The target is toxin CcdB from Burkholderiales genera incertae sedis: MARYDVYANPSVRERPHTPFLLDVQNDFIDAIGSRVVIPLRSAADFGPPALRLNPVIEVDGLEYVLDTAALGAIVRSELRQPLANLRIHQPLIAEALDALFGAY

The starting nanobody, numbered sequentially along its chain: QVQLQESGGGLVQPGGSLRLSCAASGRIPSRHLMSWFRQAPGKEREFVATARKDPDISFYADSVQGRFTVSRDNAKNTVYLQMNSLKPEDTAVYYCAIITNDDDGNITFYWGQGTQVTVSS

Modelled complex:
Amino acid sequence: MARYDVYANPSVRERPHTPFLLDVQNDFIDAIGSRVVIPLRSAADFGPPALRLNPVIEVDGLEYVLDTAALGAIVRSELRQPLANLRIHQPLIAEALDALFGAY
Amino acid sequence: QVQLQESGGGLVQPGGSLRLSCAASGRIPSRHLMSWFRQAPGKEREFVATARKDPDISFYADSVQGRFTVSRDNAKNTVYLQMNSLKPEDTAVYYCAIITNDDDGNITFYWGQGTQVTVSS
Repeated sequence: MARYDVYANPSVRERPHTPFLLDVQNDFIDAIGSRVVIPLRSAADFGPPALRLNPVIEVDGLEYVLDTAALGAIVRSELRQPLANLRIHQPLIAEALDALFGAY
Repeated sequence: QVQLQESGGGLVQPGGSLRLSCAASGRIPSRHLMSWFRQAPGKEREFVATARKDPDISFYADSVQGRFTVSRDNAKNTVYLQMNSLKPEDTAVYYCAIITNDDDGNITFYWGQGTQVTVSS
């Protein structure tokens, strides 16, 4: 399990509008059984995305919106095998986190 | 180390209003968010609203946009959630959180104990 891993949302009920969770936890932190994740939303269910805050990211040839303000923690045991890793999009994800927390 | 105390929950009719408060104590890192989450029985905890102080910016879940307003009193380290036009689907335990992001990219959540909001006709 690594930073920028993409997981299927373990909540089957939520999957139609939140199919994936993006792990943004630092790789060197010993989390007490949880990871910090950001929802990847179906674009049809997301309102107008803010430029820096809500980048559009491709997973398996389809586009999703990173709902950065909705970041949360999830129990590590609820995450299965990762489906992808979005490290190649690190600059976009970093910009989104800076938009949320404020730079510095 | 950081402690959070929510208050203001209760029973209210549909269409009614409530104002939640969350007071933070202890040493709070300067770069942080004060946020509200909620959890209904049998559901996952979900994001509701967040407030950042510099600059003063608020973010909302789509389900509450236009009905809920988050604000903070930085002198008191207190965040508020004004909930208007309440619906039965807003029924949940509401949790306050402080979310920090340090220079190493470590994101840490500090949670309150929660306050119950019940909207019933």

Nothing was measured in a lab, and all structures and effects were computed.

## Round 1

Binder Arg52 went to Trp in CDR2, with Asp104 to Thr, Gly105 to Leu and Ile107 to Val in CDR3. Arg52 had hydrogen-bonded to the backbone of target Ala99 and Leu100. Asp104 had a backbone hydrogen bond with target Asn26, Gly105 made little contact, and Ile107 lay against target Val36 and Leu71.

The variant's predicted affinity decreased sharply. No reliable pose emerged, so the lost arginine bonds were only one possible cause.

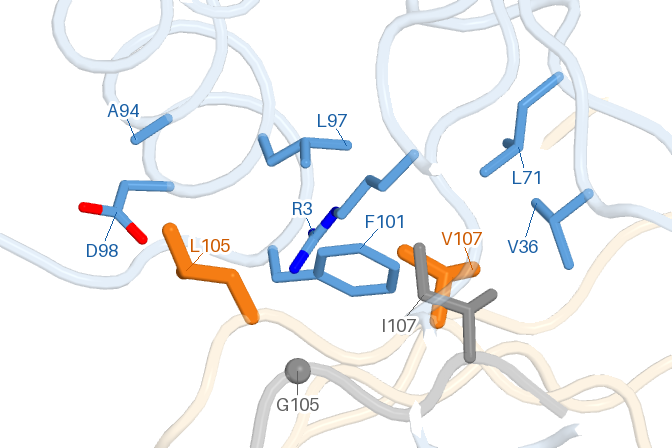
Binder Ile107 to Val and Gly105 to Leu near target Arg3, Val36 and Leu71, with old side chains gray, new ones orange and target residues blue. Each close-up shows one of several predicted models, with close polar atoms joined by dashes; a bond that most other predictions lack is treated as absent in the text.

## Round 2

In CDR3, Thr100 went to Ile and Phe109 to Trp. Thr100 had grazed target Phe101, while Phe109 rested on target Val36, Leu71 and Gly72.

The modelled strength of binding shrank greatly. The binder could not be placed with confidence. Tryptophan may have been too bulky, though it was not tested alone.

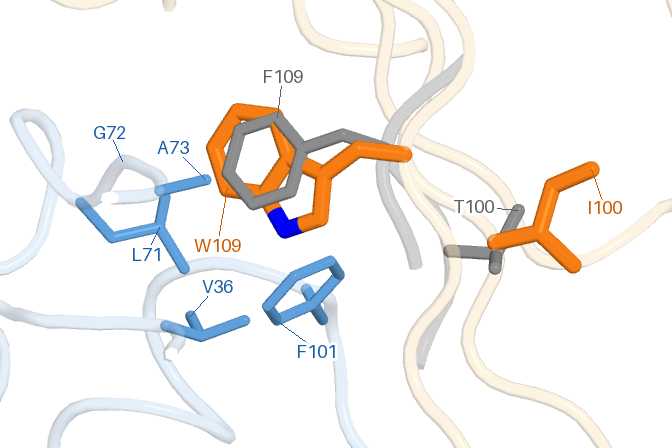
Phe109 to Trp and Thr100 to Ile, overlaid on the earlier pose near target Val36, Leu71 and Phe101.

## Round 3

Binder Asp54, in CDR2 and without lasting target contact, went to Asn.

Under this substitution, predicted affinity held roughly steady. Asn54 found no partner either, suggesting that the charge mattered little. The starting design was kept.

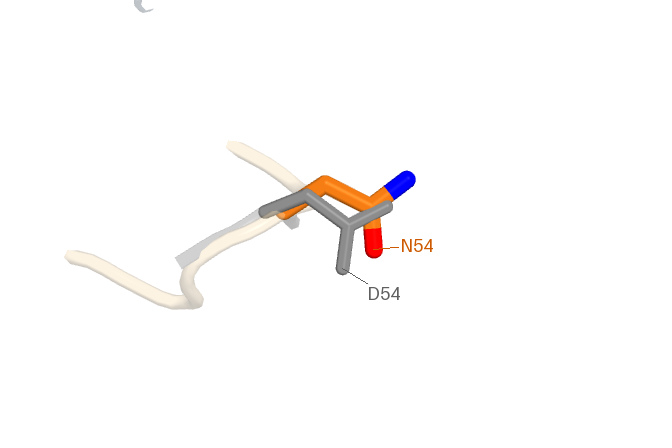
Asp54 to Asn, with no target residue close enough to draw.

## Round 4

Binder Arg31 went to Tyr, Arg52 to Ile, Ile99 to Leu and Phe109 to Leu. Arg31, in CDR1, had formed a salt bridge with target Asp98 and a hydrogen bond to the Gly102 backbone. Both arginines and Ile99 had touched target Phe101, and Phe109 had covered target Val36 and Leu71.

The predicted outcome was a large loss of affinity. The pose was uncertain, and with four contact residues changed, none could be singled out.

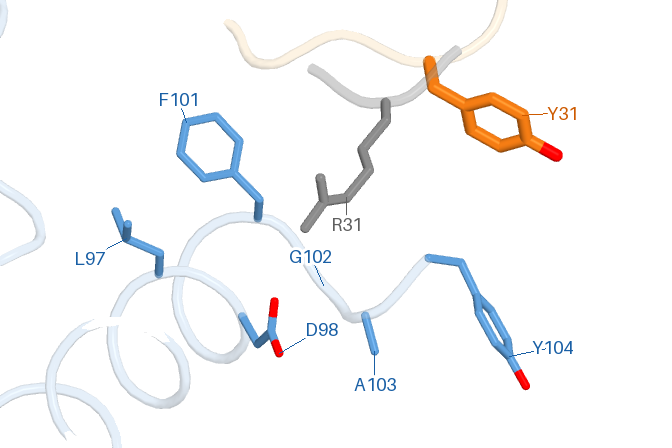
Arg31 to Tyr, overlaid on the earlier pose near target Asp98, Phe101 and Tyr104.

## Round 5

Binder Ile99, which lay against target Phe101, went to Gln. Phe109, on target Val36, Leu71 and Gly72, went to Tyr.

Computed affinity stood far below that of the best design so far. No dependable pose was found. Both substitutions brought polar groups to nonpolar surfaces, where burying them may have been costly.

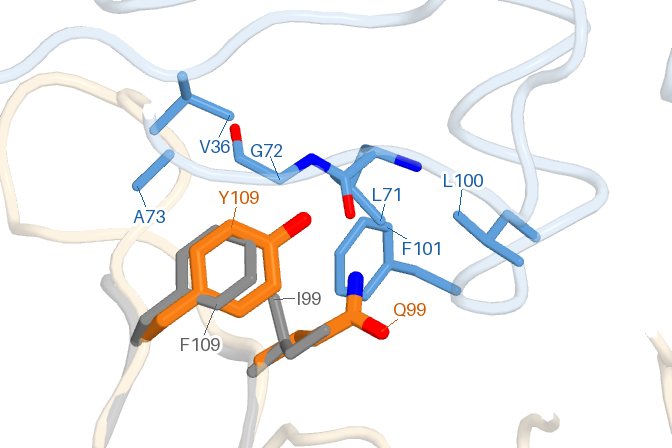
Phe109 to Tyr and Ile99 to Gln, overlaid on the earlier pose near target Val36, Leu71 and Phe101.

## Round 6

Binder Gly105, only brushing target Arg3 and Asn26, went to Asn.

The variant's predicted affinity increased. Asn105 packed against target Leu97, and both it and binder Asp104 made backbone hydrogen bonds with target Arg3, while Asp104 lost its bond to Asn26. Replacing a flexible glycine may have settled the loop. The substitution was carried forward.

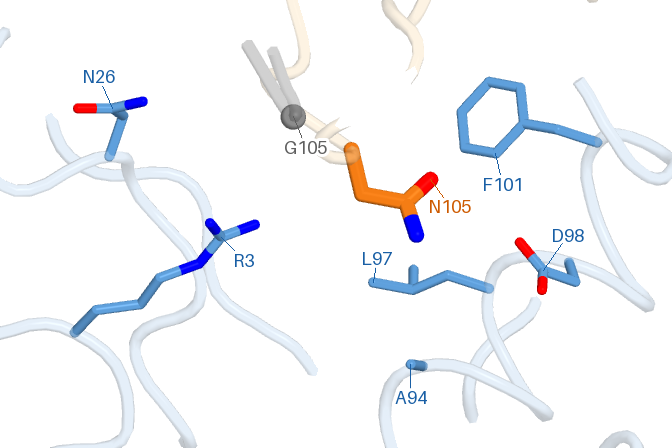
Gly105 to Asn near target Arg3, Asn26 and Leu97.

## Round 7

Binder Asp56, in CDR2 and clear of the target, went to Pro. Binder Asn101, which touched target Phe101, went to Met.

The modelled strength of binding grew. Met101 reached both target Leu97 and Phe101, while Asn105 left Leu97 and Pro56 made no steady contact. Binder Asp103 gained a hydrogen bond to target Tyr104, and Arg31 renewed its contacts with target Asp98 and Phe101. Methionine plausibly suited this hydrophobic helix face, though proline may also have helped by stiffening CDR2. Both were kept.

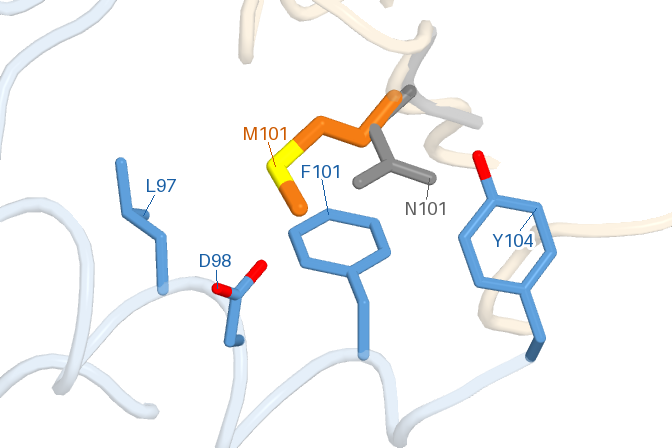
Asn101 to Met near target Leu97 and Phe101.

## Round 8

Binder Arg31 went to Lys, Asp103 to Glu, Asn106 to Leu and Phe109 to Trp. Arg31 had paired with target Asp98, Asp103 had bonded to target Tyr104, and Asn106 to target Arg3 and Asn26. Phe109 had sat on target Val36 and Leu71.

Predicted affinity went down steeply. The complex had no trustworthy pose. Trp109 again came under suspicion, but leucine also could not make the side-chain hydrogen bonds of Asn106.

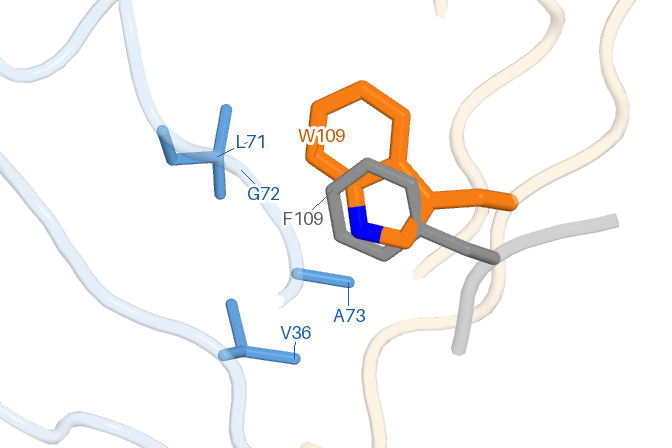
Phe109 to Trp near target Val36, Leu71 and Gly72.

## Round 9

Binder Phe109, against target Val36, Leu71 and Gly72, went to His.

A large loss of affinity was predicted. His109 retained only Gly72. Binder Phe37 also lost target Gly72, and Asn106 its bond to target Arg3. The smaller, more polar ring apparently could not cover the hydrophobic patch.

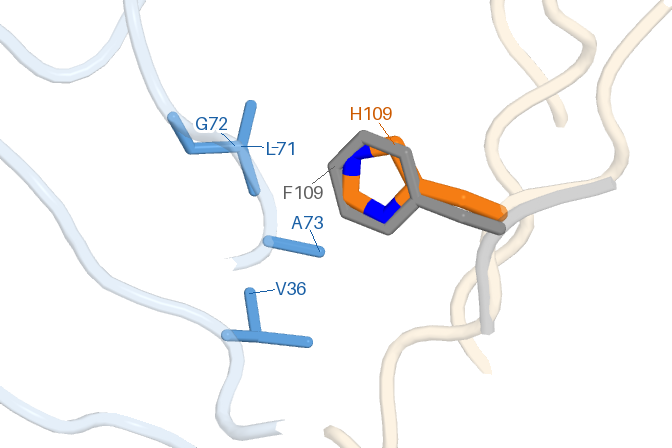
Phe109 to His near target Val36, Leu71 and Gly72.

## Round 10

Binder Asp54 went to Asn, Ile57 to Gly, Ser58 to Thr and Asp103 to Ser. The three CDR2 residues had no steady target contact, and Asp103 had hydrogen-bonded to target Tyr104.

Computed affinity stood above that of the best design so far. Asn54 formed a backbone-to-backbone hydrogen bond with target Ala103, while Gly57 and Thr58 stayed clear and Ser103 only skimmed Tyr104. Binder Arg52 lost its packing with target Gly102, and Asn106 its bond to target Arg3. Since Asn54 alone had changed little in round 3, other substitutions may have helped its loop approach the target. All four were carried forward.

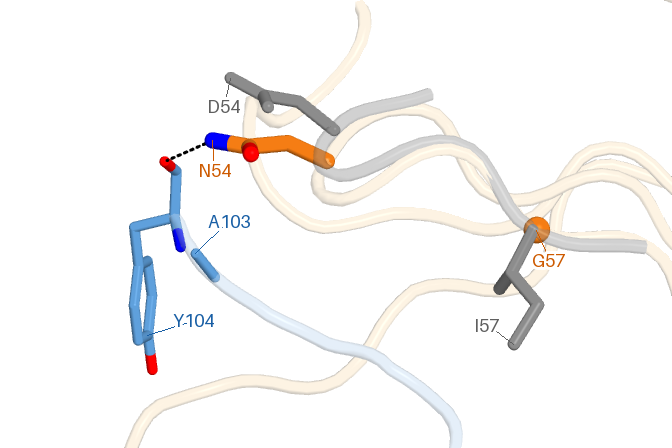
Asp54 to Asn and Ile57 to Gly, with target Ala103 and Tyr104.

## Round 11

Binder Arg31 went to Leu. It had paired with target Asp98, bonded to the Gly102 backbone and touched Phe101 and Tyr104.

The variant's predicted affinity was roughly maintained. Leu31 lay against target Phe101 and Ala103, and binder Asn105 gained target Ala94, Leu97 and a hydrogen bond to Asp98. These gains may have offset losing the salt bridge, the Asn54 backbone bond and Ile107's contact with target Phe101. Arg31 was retained.

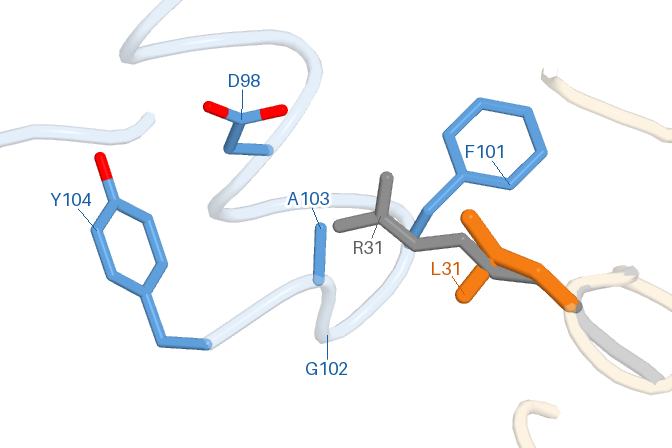
Arg31 to Leu near target Asp98, Phe101 and Ala103.

## Round 12

Binder Phe109, now spanning target Val36, Leu71, Gly72 and Ala73, went to Leu.

The modelled strength of binding shrank. Leu109 reached only Val36 and Gly72. Binder Ile107 lost target Phe101, although Pro55 gained target Gly102. Leucine fell less far than histidine had, suggesting that both nonpolar character and a broad ring mattered.

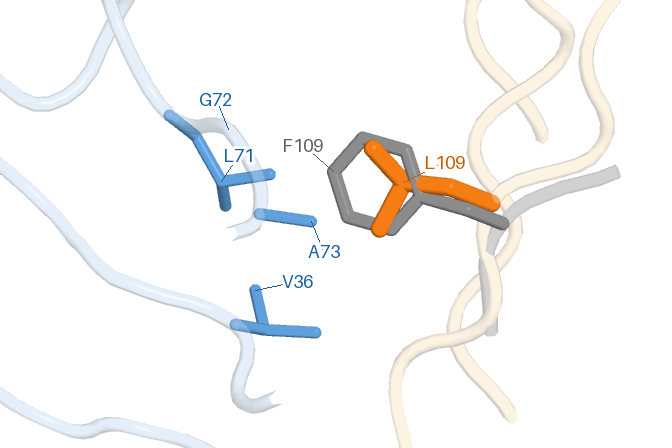
Phe109 to Leu near target Val36, Leu71, Gly72 and Ala73.

## Round 13

Binder Arg52 went to Ile and Met101 to Phe. Arg52 had bonded to the backbone of target Ala99 and Leu100, and Met101 had rested on target Leu97 and Phe101.

Predicted affinity went down markedly. The pose shifted, Ile52 touched only target Leu100, and the Asn54 backbone bond disappeared. The new phenylalanine kept methionine's partners. Losing arginine's hydrogen bonds seemed the likelier cause, though the rigid ring could also have displaced the binder.

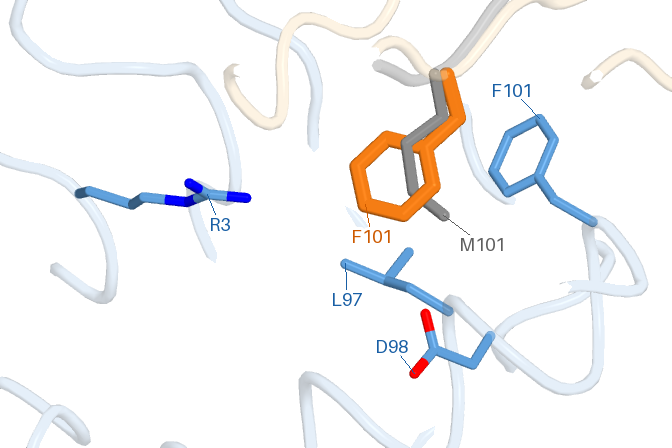
Met101 to Phe near target Leu97 and Phe101.

## Round 14

Binder Arg31 went to Glu, Thr50 to Ile, Asn106 to Thr and Ile107 to Val. Arg31 had paired with target Asp98, Thr50 had grazed target Ala69, and Asn106 had bonded to target Asn26. Ile107 had touched target Val36, Leu71, Leu97 and Phe101.

The prediction was a large loss of affinity. Glu31 and Ile50 made only glancing contact, Thr106 kept the Asn26 bond, Val107 lost Leu97, and the Asn54 backbone bond vanished. Since neutral leucine had been tolerated at 31, repulsion between Glu31 and target Asp98 was one plausible contributor.

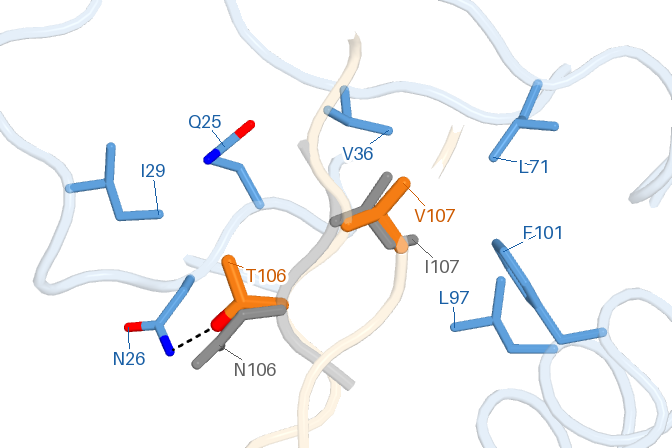
Ile107 to Val and Asn106 to Thr near target Asn26, Val36 and Leu97.

## Round 15

Binder Thr100, at the fringe of target Phe101, went to Phe. Asn106, hydrogen-bonded to target Asn26, went to Gln.

Computed affinity stood below that of the best design so far. Phe100 added no real contact, and Gln106 touched target Asn26 and Ile29 without the hydrogen bond. The longer side chain may have misplaced the amide, though neither substitution was isolated.

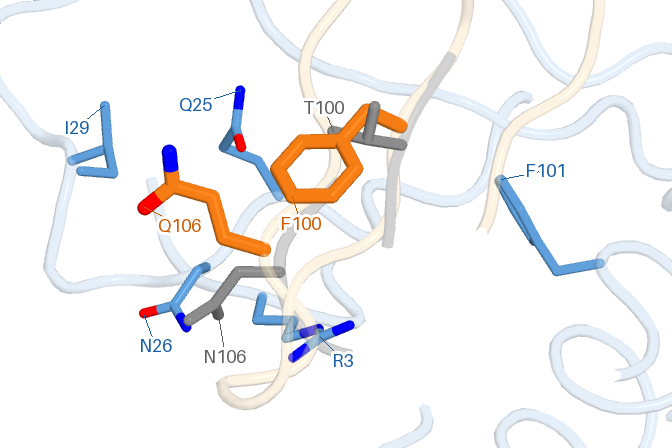
Asn106 to Gln and Thr100 to Phe near target Asn26, Ile29 and Phe101.

## Round 16

Binder Leu33 went to Ser, Met101 to Gln, Asn106 to Asp and Ile107 to Ala. Leu33, Met101 and Ile107 had all pressed against target Phe101 and nearby leucines, while Asn106 had bonded to target Asn26.

The variant's predicted affinity decreased greatly. No convincing pose remained, probably because three hydrophobic contacts became smaller or polar together.

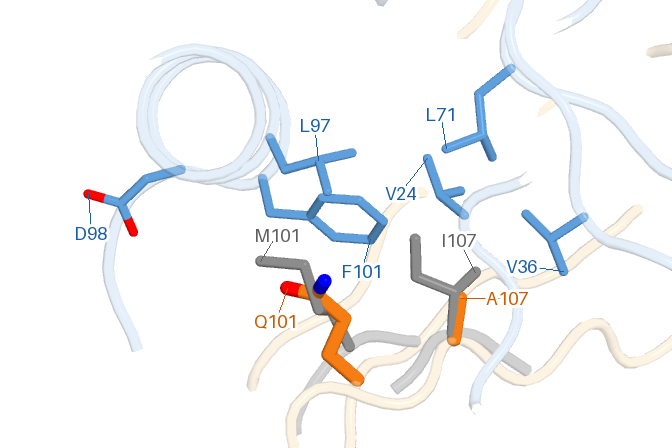
Ile107 to Ala and Met101 to Gln, overlaid on the earlier pose near target Val36, Leu97 and Phe101.

## What the predictions favored

The best design came from round 10, with predicted affinity far above the start. It carried Asn54, Pro56, Gly57, Thr58, Met101, Ser103 and Asn105: QVQLQESGGGLVQPGGSLRLSCAASGRIPSRHLMSWFRQAPGKEREFVATARKNPPGTFYADSVQGRFTVSRDNAKNTVYLQMNSLKPEDTAVYYCAIITMDSDNNITFYWGQGTQVTVSS

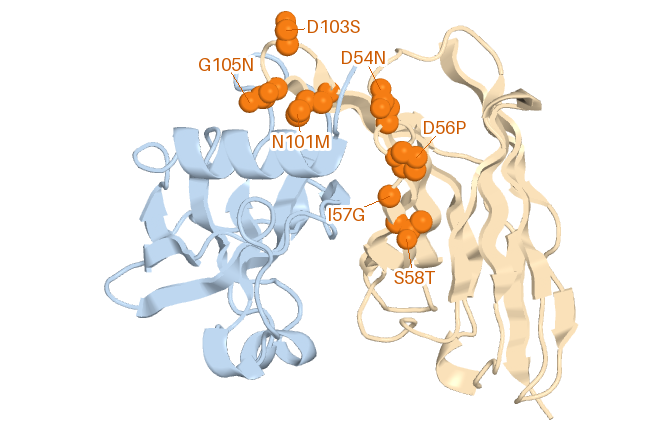
The final complex, with the target pale blue, the binder pale orange and side chains that differ from the start as orange spheres.

The predictions favored a hydrophobic center. Binder Leu33, Ile99, Met101 and Ile107 surrounded target Phe101, while binder Phe47, Phe59 and Phe109 covered the surface around target Ala69 to Ala73. The clearest preference was for phenylalanine at 109, where histidine and leucine each lowered predicted affinity.

At the rim, they favored hydrogen bonding: binder Arg52 to the backbone of target Ala99 and Leu100, Asn54 to Ala103, Asn105 to Arg3, and Asn106 to Asn26. Binder position 31 accepted either arginine or leucine. Changes to avoid, mostly inferred from combined substitutions, were replacing Arg52, placing an acid near target Asp98, and making the central side chains smaller or more polar.